# Sixteen Letters Aside: Reading a Nanobody's Interface with a DUF2513 Protein

The starting design is a nanobody that sits on a patch of strands and loops in its target, a DUF2513 domain-containing protein from Latilactobacillus.

Target sequence: MKLNHDCVRDVLLEIESFPLRDFPLQLADLKKTPDQYSLEDTVYSLQQLMDAGYITGTCKMDFAGNYMLIIRTITWEGNKFLDNIRNPKIWSETTTTVAKKVGNASLNILSSVASKLITSSLGL

Starting nanobody: QVQLQESGGGLVQAGGSLRLSCAASGRTSSIVMMGWFRQAPGKEREFVAAITLGDGNTYDADSVKGRFAISRDNAKNTVYLQMNSLKPEDTAVYYCAALREVLVGGKYTLYTYWGQGTQVTVSS

Structure prediction before any mutation:
Amino acid sequence: MKLNHDCVRDVLLEIESFPLRDFPLQLADLKKTPDQYSLEDTVYSLQQLMDAGYITGTCKMDFAGNYMLIIRTITWEGNKFLDNIRNPKIWSETTTTVAKKVGNASLNILSSVASKLITSSLGL
Amino acid sequence: QVQLQESGGGLVQAGGSLRLSCAASGRTSSIVMMGWFRQAPGKEREFVAAITLGDGNTYDADSVKGRFAISRDNAKNTVYLQMNSLKPEDTAVYYCAALREVLVGGKYTLYTYWGQGTQVTVSS
Repeated sequence: MKLNHDCVRDVLLEIESFPLRDFPLQLADLKKTPDQYSLEDTVYSLQQLMDAGYITGTCKMDFAGNYMLIIRTITWEGNKFLDNIRNPKIWSETTTTVAKKVGNASLNILSSVASKLITSSLGL
Repeated sequence: QVQLQESGGGLVQAGGSLRLSCAASGRTSSIVMMGWFRQAPGKEREFVAAITLGDGNTYDADSVKGRFAISRDNAKNTVYLQMNSLKPEDTAVYYCAALREVLVGGKYTLYTYWGQGTQVTVSS
């Protein structure tokens, strides 16, 4: 299964849009990302975000054979990632740069490229 | 720790009905799903029905669809399996199962807890 980086960004933005009182979130609470990218891409993106330590929760097979999805928090590392990739112009340039130079990269590298583009735009 | 106590098994004639109960005790606030499995002599344990405690969604195995119904009480510590139109092939030990979300080493995971089982025998 190939990771869709746009789906990763957009599902994390959707999670951020919920007020604290709505947590933990379940799959039914996510309305936008599954419609735009498919359920399979959304679940895979959530699993990768959890494995990366950017969100906490559960995305595992239950004993009825369905995915149990529980989203509890965005972590400090997840907020850093999100802040680097939030701006659409920065994100578009990040994904274009990675595609041109190396073809693909990990979420950590995408975040670092975005961070460098941000500091360049600020003259740092 | 979660303890599960099944009740309601017994001997019934084909076409009859039984209602199984499973009471959960211990660390029940972290239970996210409860359900039923069964094991006939010489066969592997098989899924029967489950209910998700968060949203109340239910799942049934094809072999029991339309005949068995899982439900829960308002306190959410007891689940029931209503078994109707029973057939001799429904004869088995029925096990209650609970799926608990636990935090281990900074990551959430799922553990399945099992009851001791209750015998259901359907005579022809």

Numbering runs sequentially along each chain, without an antibody scheme. All structures are computed, and each effect comes from comparing predicted interfaces rather than from measurement.

The binder's Met33, Phe37, Ala50, Ala97, Leu99 and Thr112 surround the target's Phe63. In CDR3, Glu101 hydrogen-bonds to the target's Thr58 and forms a salt bridge with its Arg72. A script picks the mutations, always in the binder, and each mutant is built on and compared with the incumbent, the best design so far.

## Mutant 1

What does V32I + G54N + Y59W do to the starting design?

Predicted affinity is much lower. The binder's Val32 lies against the target's Met68 and Ile70, Tyr59 meets Ala64 and Asn66, and Gly54 grazes Gln26. All three replacements are larger, so crowding is plausible, but the mutant has no reliable placement in which to check.

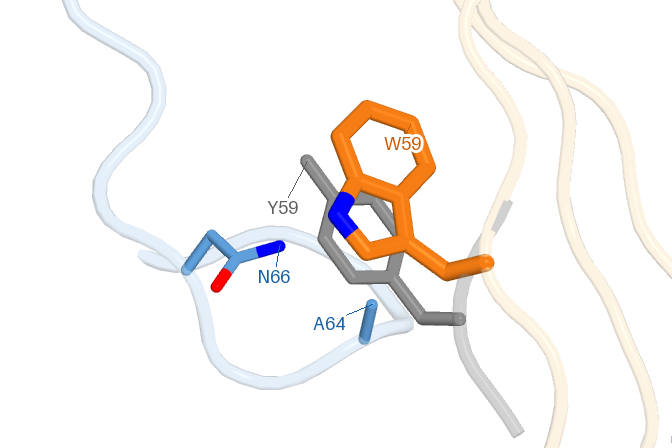
Y59W by the target's Ala64 and Asn66, with the old side chain gray, the new one orange and target residues blue. Each close-up shows one of several predicted models, with close polar atoms joined by dashes; the text goes by what most predictions agree on, which may be fewer bonds.

## Mutant 2

How does M33Y + D55H + L110E fare?

Computed binding goes down sharply, and the pose becomes uncertain. The binder's flexible Met33 fits against the target's Asp62, Phe63, Ala64 and Met68, where a rigid ring may be awkward. L110E brings charge beside the target's greasy Met68, although Lys60 is also close. Asp55 has only a glancing contact to lose.

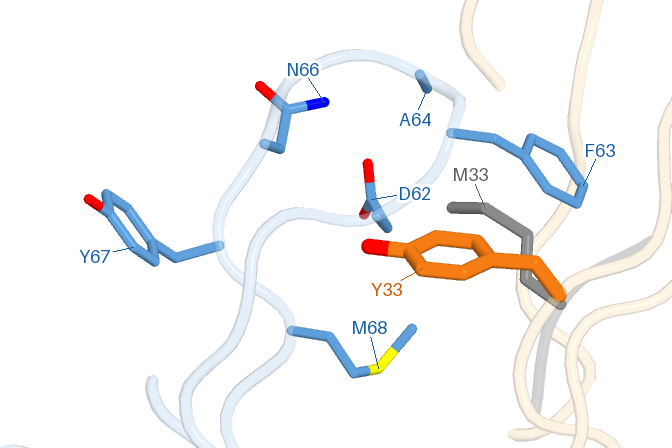
M33Y overlaid on the incumbent's pose, near the target's Asp62, Phe63 and Met68.

## Mutant 3

What follows from Y59M + L99Y + Y108L + L110G?

The mutant is far less likely to bind, by the model, and finds no dependable pose. Glycine removes the binder's cover over the target's Thr58, Lys60 and Met68, while Y108L takes a ring away from Gly57 and Arg72. With two other contacting residues changed, the cause cannot be isolated.

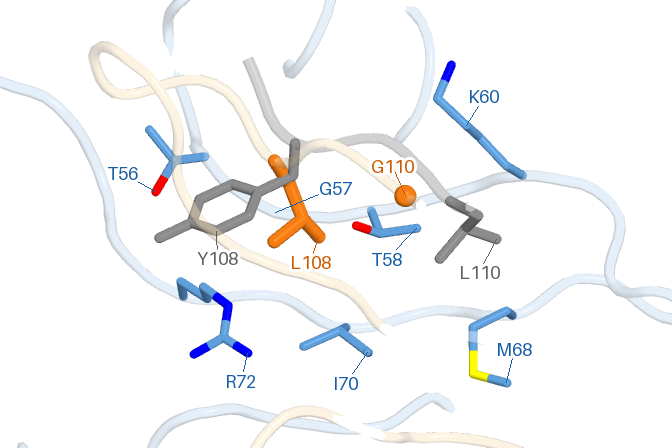
Y108L + L110G overlaid on the incumbent's pose, near the target's Thr58, Met68 and Arg72.

## Mutant 4

Where does V32K + Y108A + T112G lead?

Predicted affinity is far lower, with no settled placement. Lysine puts a charge where valine meets the target's nonpolar Met68 and Ile70, which probably costs hydration without supplying a partner. The other mutations trim side chains that rest on the target's Arg72 and Phe63.

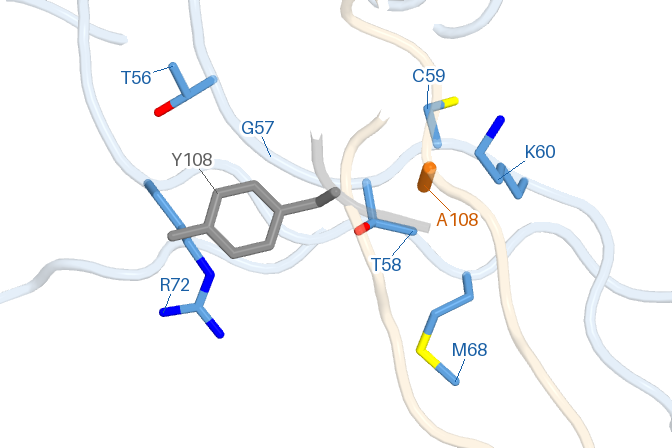
Y108A overlaid on the incumbent's pose, near the target's Gly57 and Arg72.

## Mutant 5

What is the effect of M34V + Y59V + L99G + K107W?

Computed binding goes down steeply, leaving the pose unresolved. The binder's Met34 and Lys107 have little or no target contact. Likelier causes are L99G, which removes a side chain from the target's Asp62 and Phe63, and Y59V, which shortens the reach toward Ala64 and Asn66.

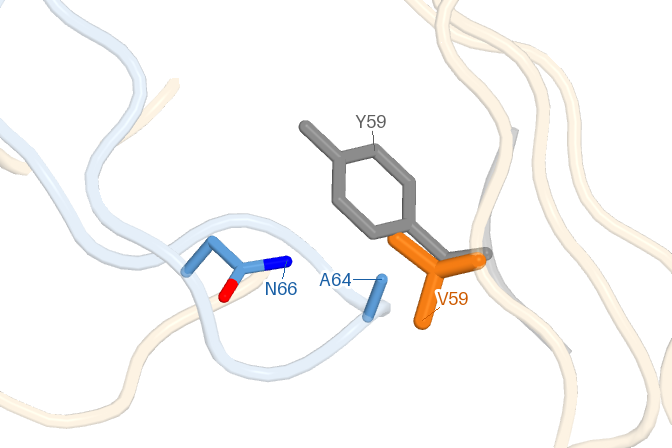
Y59V overlaid on the incumbent's pose, near the target's Ala64 and Asn66.

## Mutant 6

How does the model respond to Y59Q + A97G + T109N + L110P?

It finds the mutant much less likely to bind and cannot place it reliably. Proline restricts the backbone and glycine loosens it, so CDR3 may change shape where it meets the target's Met68 and Phe63. Y59Q also removes the ring beside the target's Ala64.

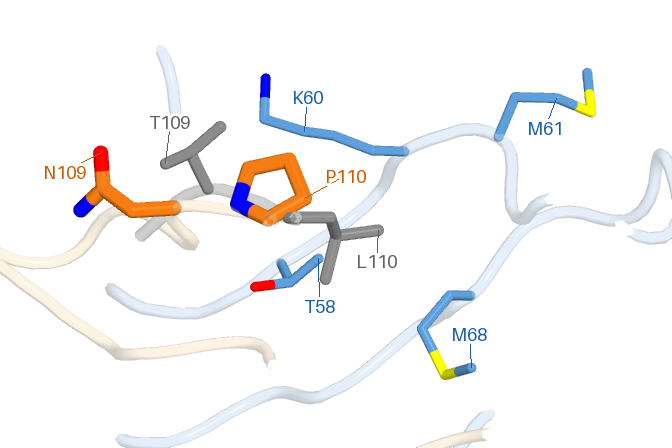
L110P + T109N overlaid on the incumbent's pose, near the target's Thr58, Lys60 and Met68.

## Mutant 7

What comes of A50S + D55Q + L110F + T112L?

Predicted affinity is considerably lower, and no trustworthy complex emerges. The binder's Ala50 and Thr112 both border the target's Phe63; one turns polar and the other grows. Phenylalanine also adds bulk over the target's Thr58, Lys60 and Met68. Extra hydrophobic surface may simply not fit here.

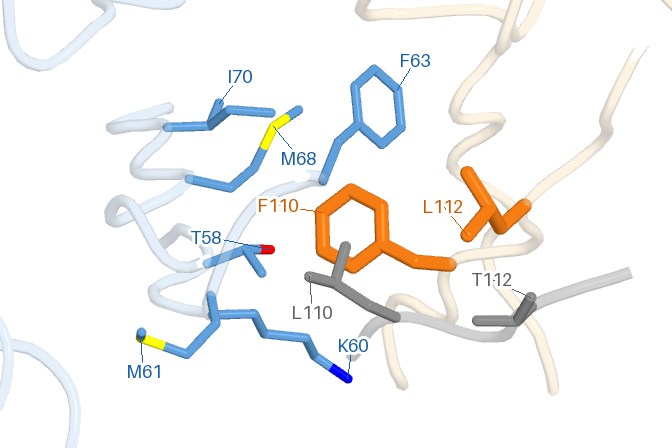
L110F + T112L near the target's Lys60, Phe63 and Met68.

## Mutant 8

How does A50I + A97W + T109Q compare?

Computed binding goes down heavily, without a credible pose. Both binder alanines touch the target's Phe63, so isoleucine and tryptophan probably fill space that its ring needs. The binder's Thr109, which only brushes the target's Lys60, is a weaker suspect.

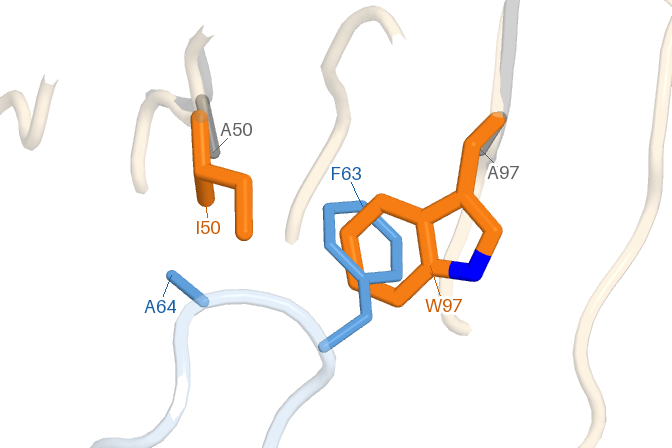
A50I + A97W overlaid on the incumbent's pose, near the target's Phe63 and Ala64.

## Mutant 9

What happens with V32L + T52I + G54R + Y108W?

Predicted affinity is higher, and this mutant becomes the incumbent. The binder's Arg54 lies along the target's Gln26 and forms a salt bridge with Asp29, which glycine cannot do. Leu32 keeps the contacts with Met68 and Ile70, Trp108 keeps Arg72 but loses Gly57, and Ile52 skims Asp62 and Met68.

Elsewhere, the binder's Asp55 gains the target's Ala28, while packing lapses between Met33 and Met68, Ala50 and Phe63, and Glu101 and Thr58. The salt bridge is an attractive explanation, but the four mutations share the credit.

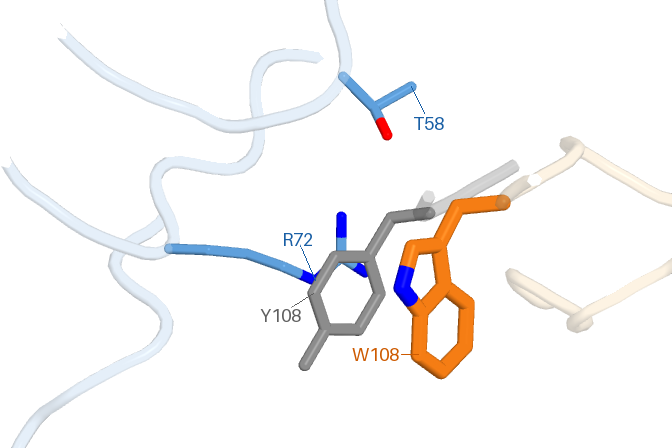
Y108W near the target's Thr58 and Arg72, with the old binder overlaid on the new pose.

## Mutant 10

What does L32R + R54L + Y59Q do to this incumbent?

By the model, the mutant is far less likely to bind, and its position is uncertain. The binder's Leu54 cannot form a salt bridge with the target's Asp29, and Arg32 brings charge to the Met68 and Ile70 patch. Either mismatch could matter, as could losing the tyrosine ring.

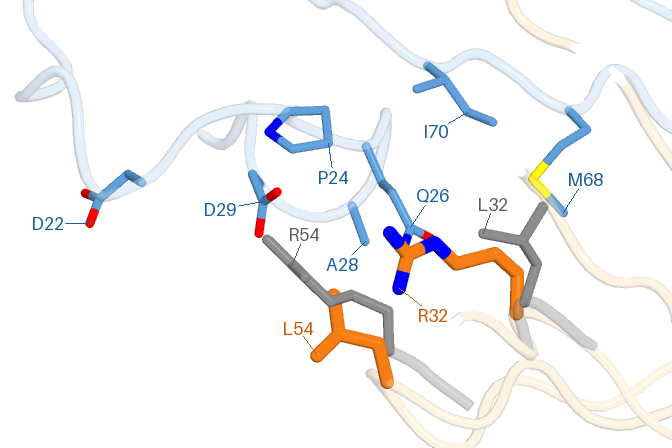
L32R + R54L overlaid on the incumbent's pose, near the target's Asp29, Met68 and Ile70.

## Mutant 11

How does L32K + R54S + L110Q turn out?

Computed binding goes far down, with no convincing pose. Again the binder's position 32 becomes charged, and serine lacks arginine's reach and charge toward the target's Asp29. These changes obscure whatever glutamine does beside the target's Thr58 and Met68.

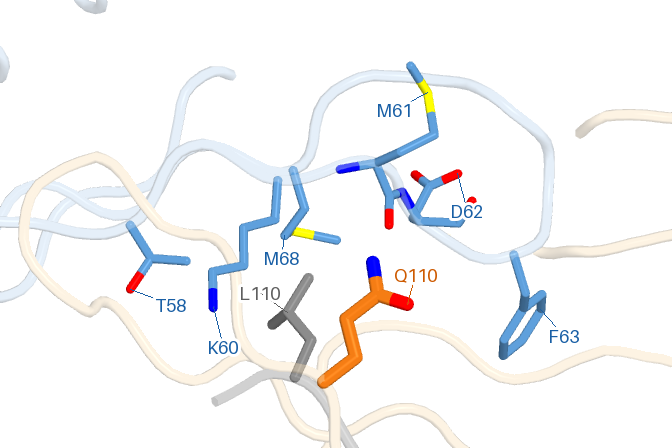
L110Q overlaid on the incumbent's pose, near the target's Thr58, Lys60 and Met68.

## Mutant 12

What results from L32K + M33Q + R54S + T109R?

Predicted affinity is much lower, and the placement is unreliable. L32K and R54S recur, making them the common suspects. M33Q changes a contact with the target's Asp62, Phe63 and Ala64, but cannot be judged separately. The binder's Thr109 has no consistent contact to lose.

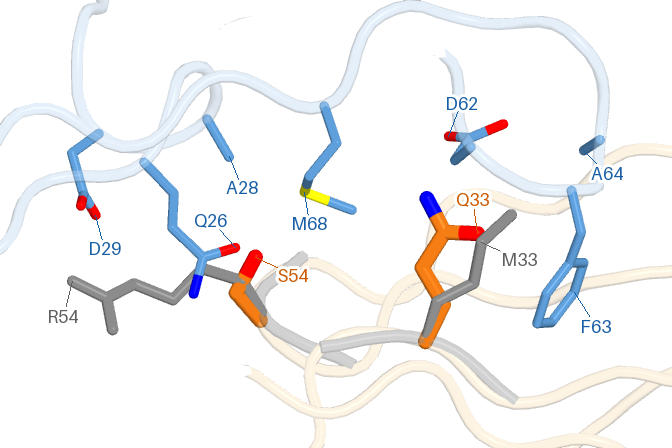
M33Q + R54S overlaid on the incumbent's pose, near the target's Asp29, Asp62 and Phe63.

## Mutant 13

Where does M33Q + N57R + L110Q lead?

Computed binding goes up, and all three mutations carry forward. The binder's Gln33 gives up Ala64 but still lies against the target's Asp62 and Phe63, now hydrogen-bonding to Asp62 and the Phe63 backbone. Gln110 preserves leucine's packing and adds hydrogen bonds to the target's Thr58 and the Met68 backbone. Arg57 merely grazes Ala28.

The binder's Phe47 and Ala50 also pick up Phe63, and Leu99 gains Met68, while Asp55 leaves Ala28. Glutamine seems to suit both sites because its chain packs while its amide satisfies polar groups. Its presence in mutants 11 and 12 suggests that the accompanying mutations drive those losses.

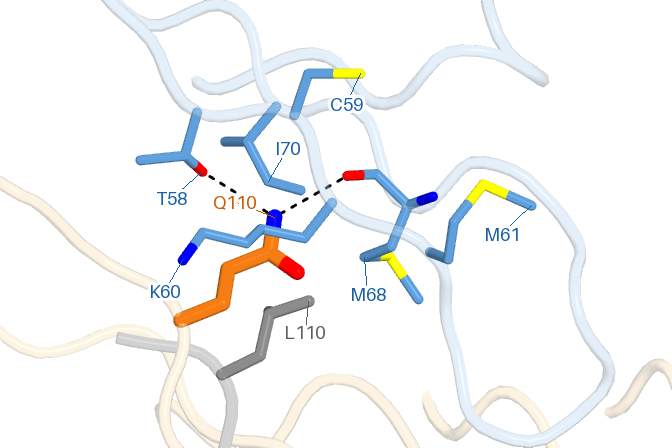
L110Q near the target's Thr58, Lys60 and Met68.

## Mutant 14

What is the effect of R54S + D55S + R57K + T109R?

The mutant is much less likely to bind, by the model, and lacks a well-defined pose. The binder's positions 55, 57 and 109 make faint contacts at most, whereas Arg54 pairs with the target's Asp29. Since Leu32 is intact this time, suspicion falls more squarely on R54S, though T109R also recurs.

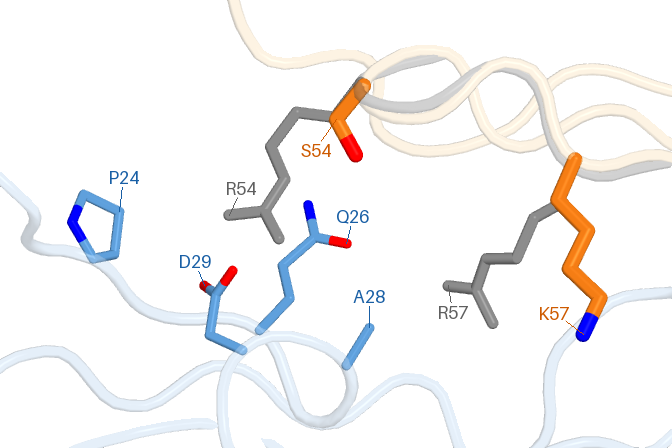
R54S + R57K overlaid on the incumbent's pose, near the target's Gln26, Ala28 and Asp29.

## Mutant 15

How does S30N + T109E + T112D fare?

Predicted affinity is higher, making this the incumbent. The binder's Asp112 trades threonine's packing against the target's Phe63 for a salt bridge with Lys60. Asn30 and Glu109 only brush the target's Arg72 and Thr58, respectively, and Ala50 loses Phe63. The new charge pair plausibly explains the gain, though it is not tested alone.

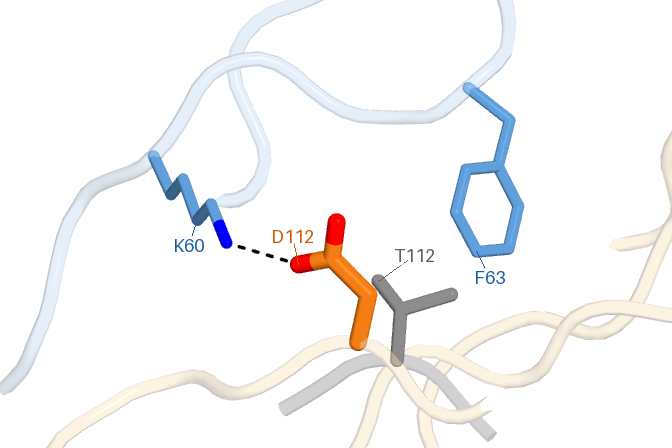
T112D near the target's Lys60 and Phe63.

## Mutant 16

What follows from L32I + R57Y + L99V + Y111F?

Computed binding goes down sharply and the pose becomes doubtful, so the incumbent stays. Valine may fall short of the target's Asp62, Phe63 and Met68, which the binder's Leu99 reaches, and isoleucine branches differently against Met68 and Ile70. Arg57 and Tyr111 have only marginal contacts. The contacts do not fully explain so large a loss.

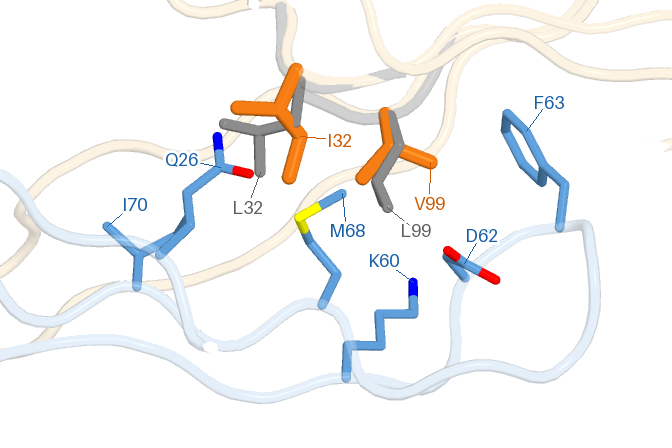
L99V + L32I overlaid on the incumbent's pose, near the target's Phe63, Met68 and Ile70.

## The best design and what the target favors

Mutant 15 is best overall, carrying S30N + V32L + M33Q + T52I + G54R + N57R + Y108W + T109E + L110Q + T112D. Its predicted affinity is far higher than the starting design's, and its interface is modelled with confidence.

Final nanobody: QVQLQESGGGLVQAGGSLRLSCAASGRTSNILQMGWFRQAPGKEREFVAAIILRDGRTYDADSVKGRFAISRDNAKNTVYLQMNSLKPEDTAVYYCAALREVLVGGKWEQYDYWGQGTQVTVSS

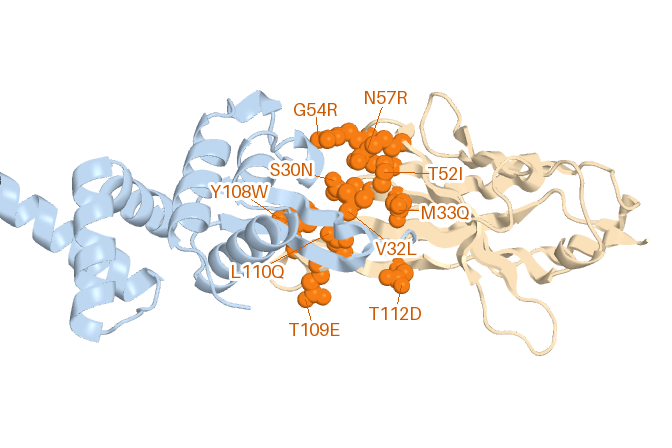
The whole final complex, with the target pale blue, the binder pale orange and side chains that differ from the start as orange spheres.

The predictions favor a nonpolar cradle for the target's Phe63, built from the binder's Phe37, Phe47, small Ala97 and Leu99. Nearby, Leu32 covers the target's Met68 and Ile70, and aromatic Tyr59 and Trp108 rest on its Ala64 and Arg72. Glutamines at binder positions 33 and 110 combine packing with hydrogen bonds. Three charge pairs complete the interface: the binder's Arg54, Glu101 and Asp112 meet the target's Asp29, Arg72 and Lys60, respectively.

The predictions disfavor mutants that put positive charge at binder position 32, give up Arg54, enlarge Ala50 and Ala97, replace Tyr59 or Leu99, or strip the side chains at 108 and 110. Because the mutations always come in groups, each of these preferences remains an inference.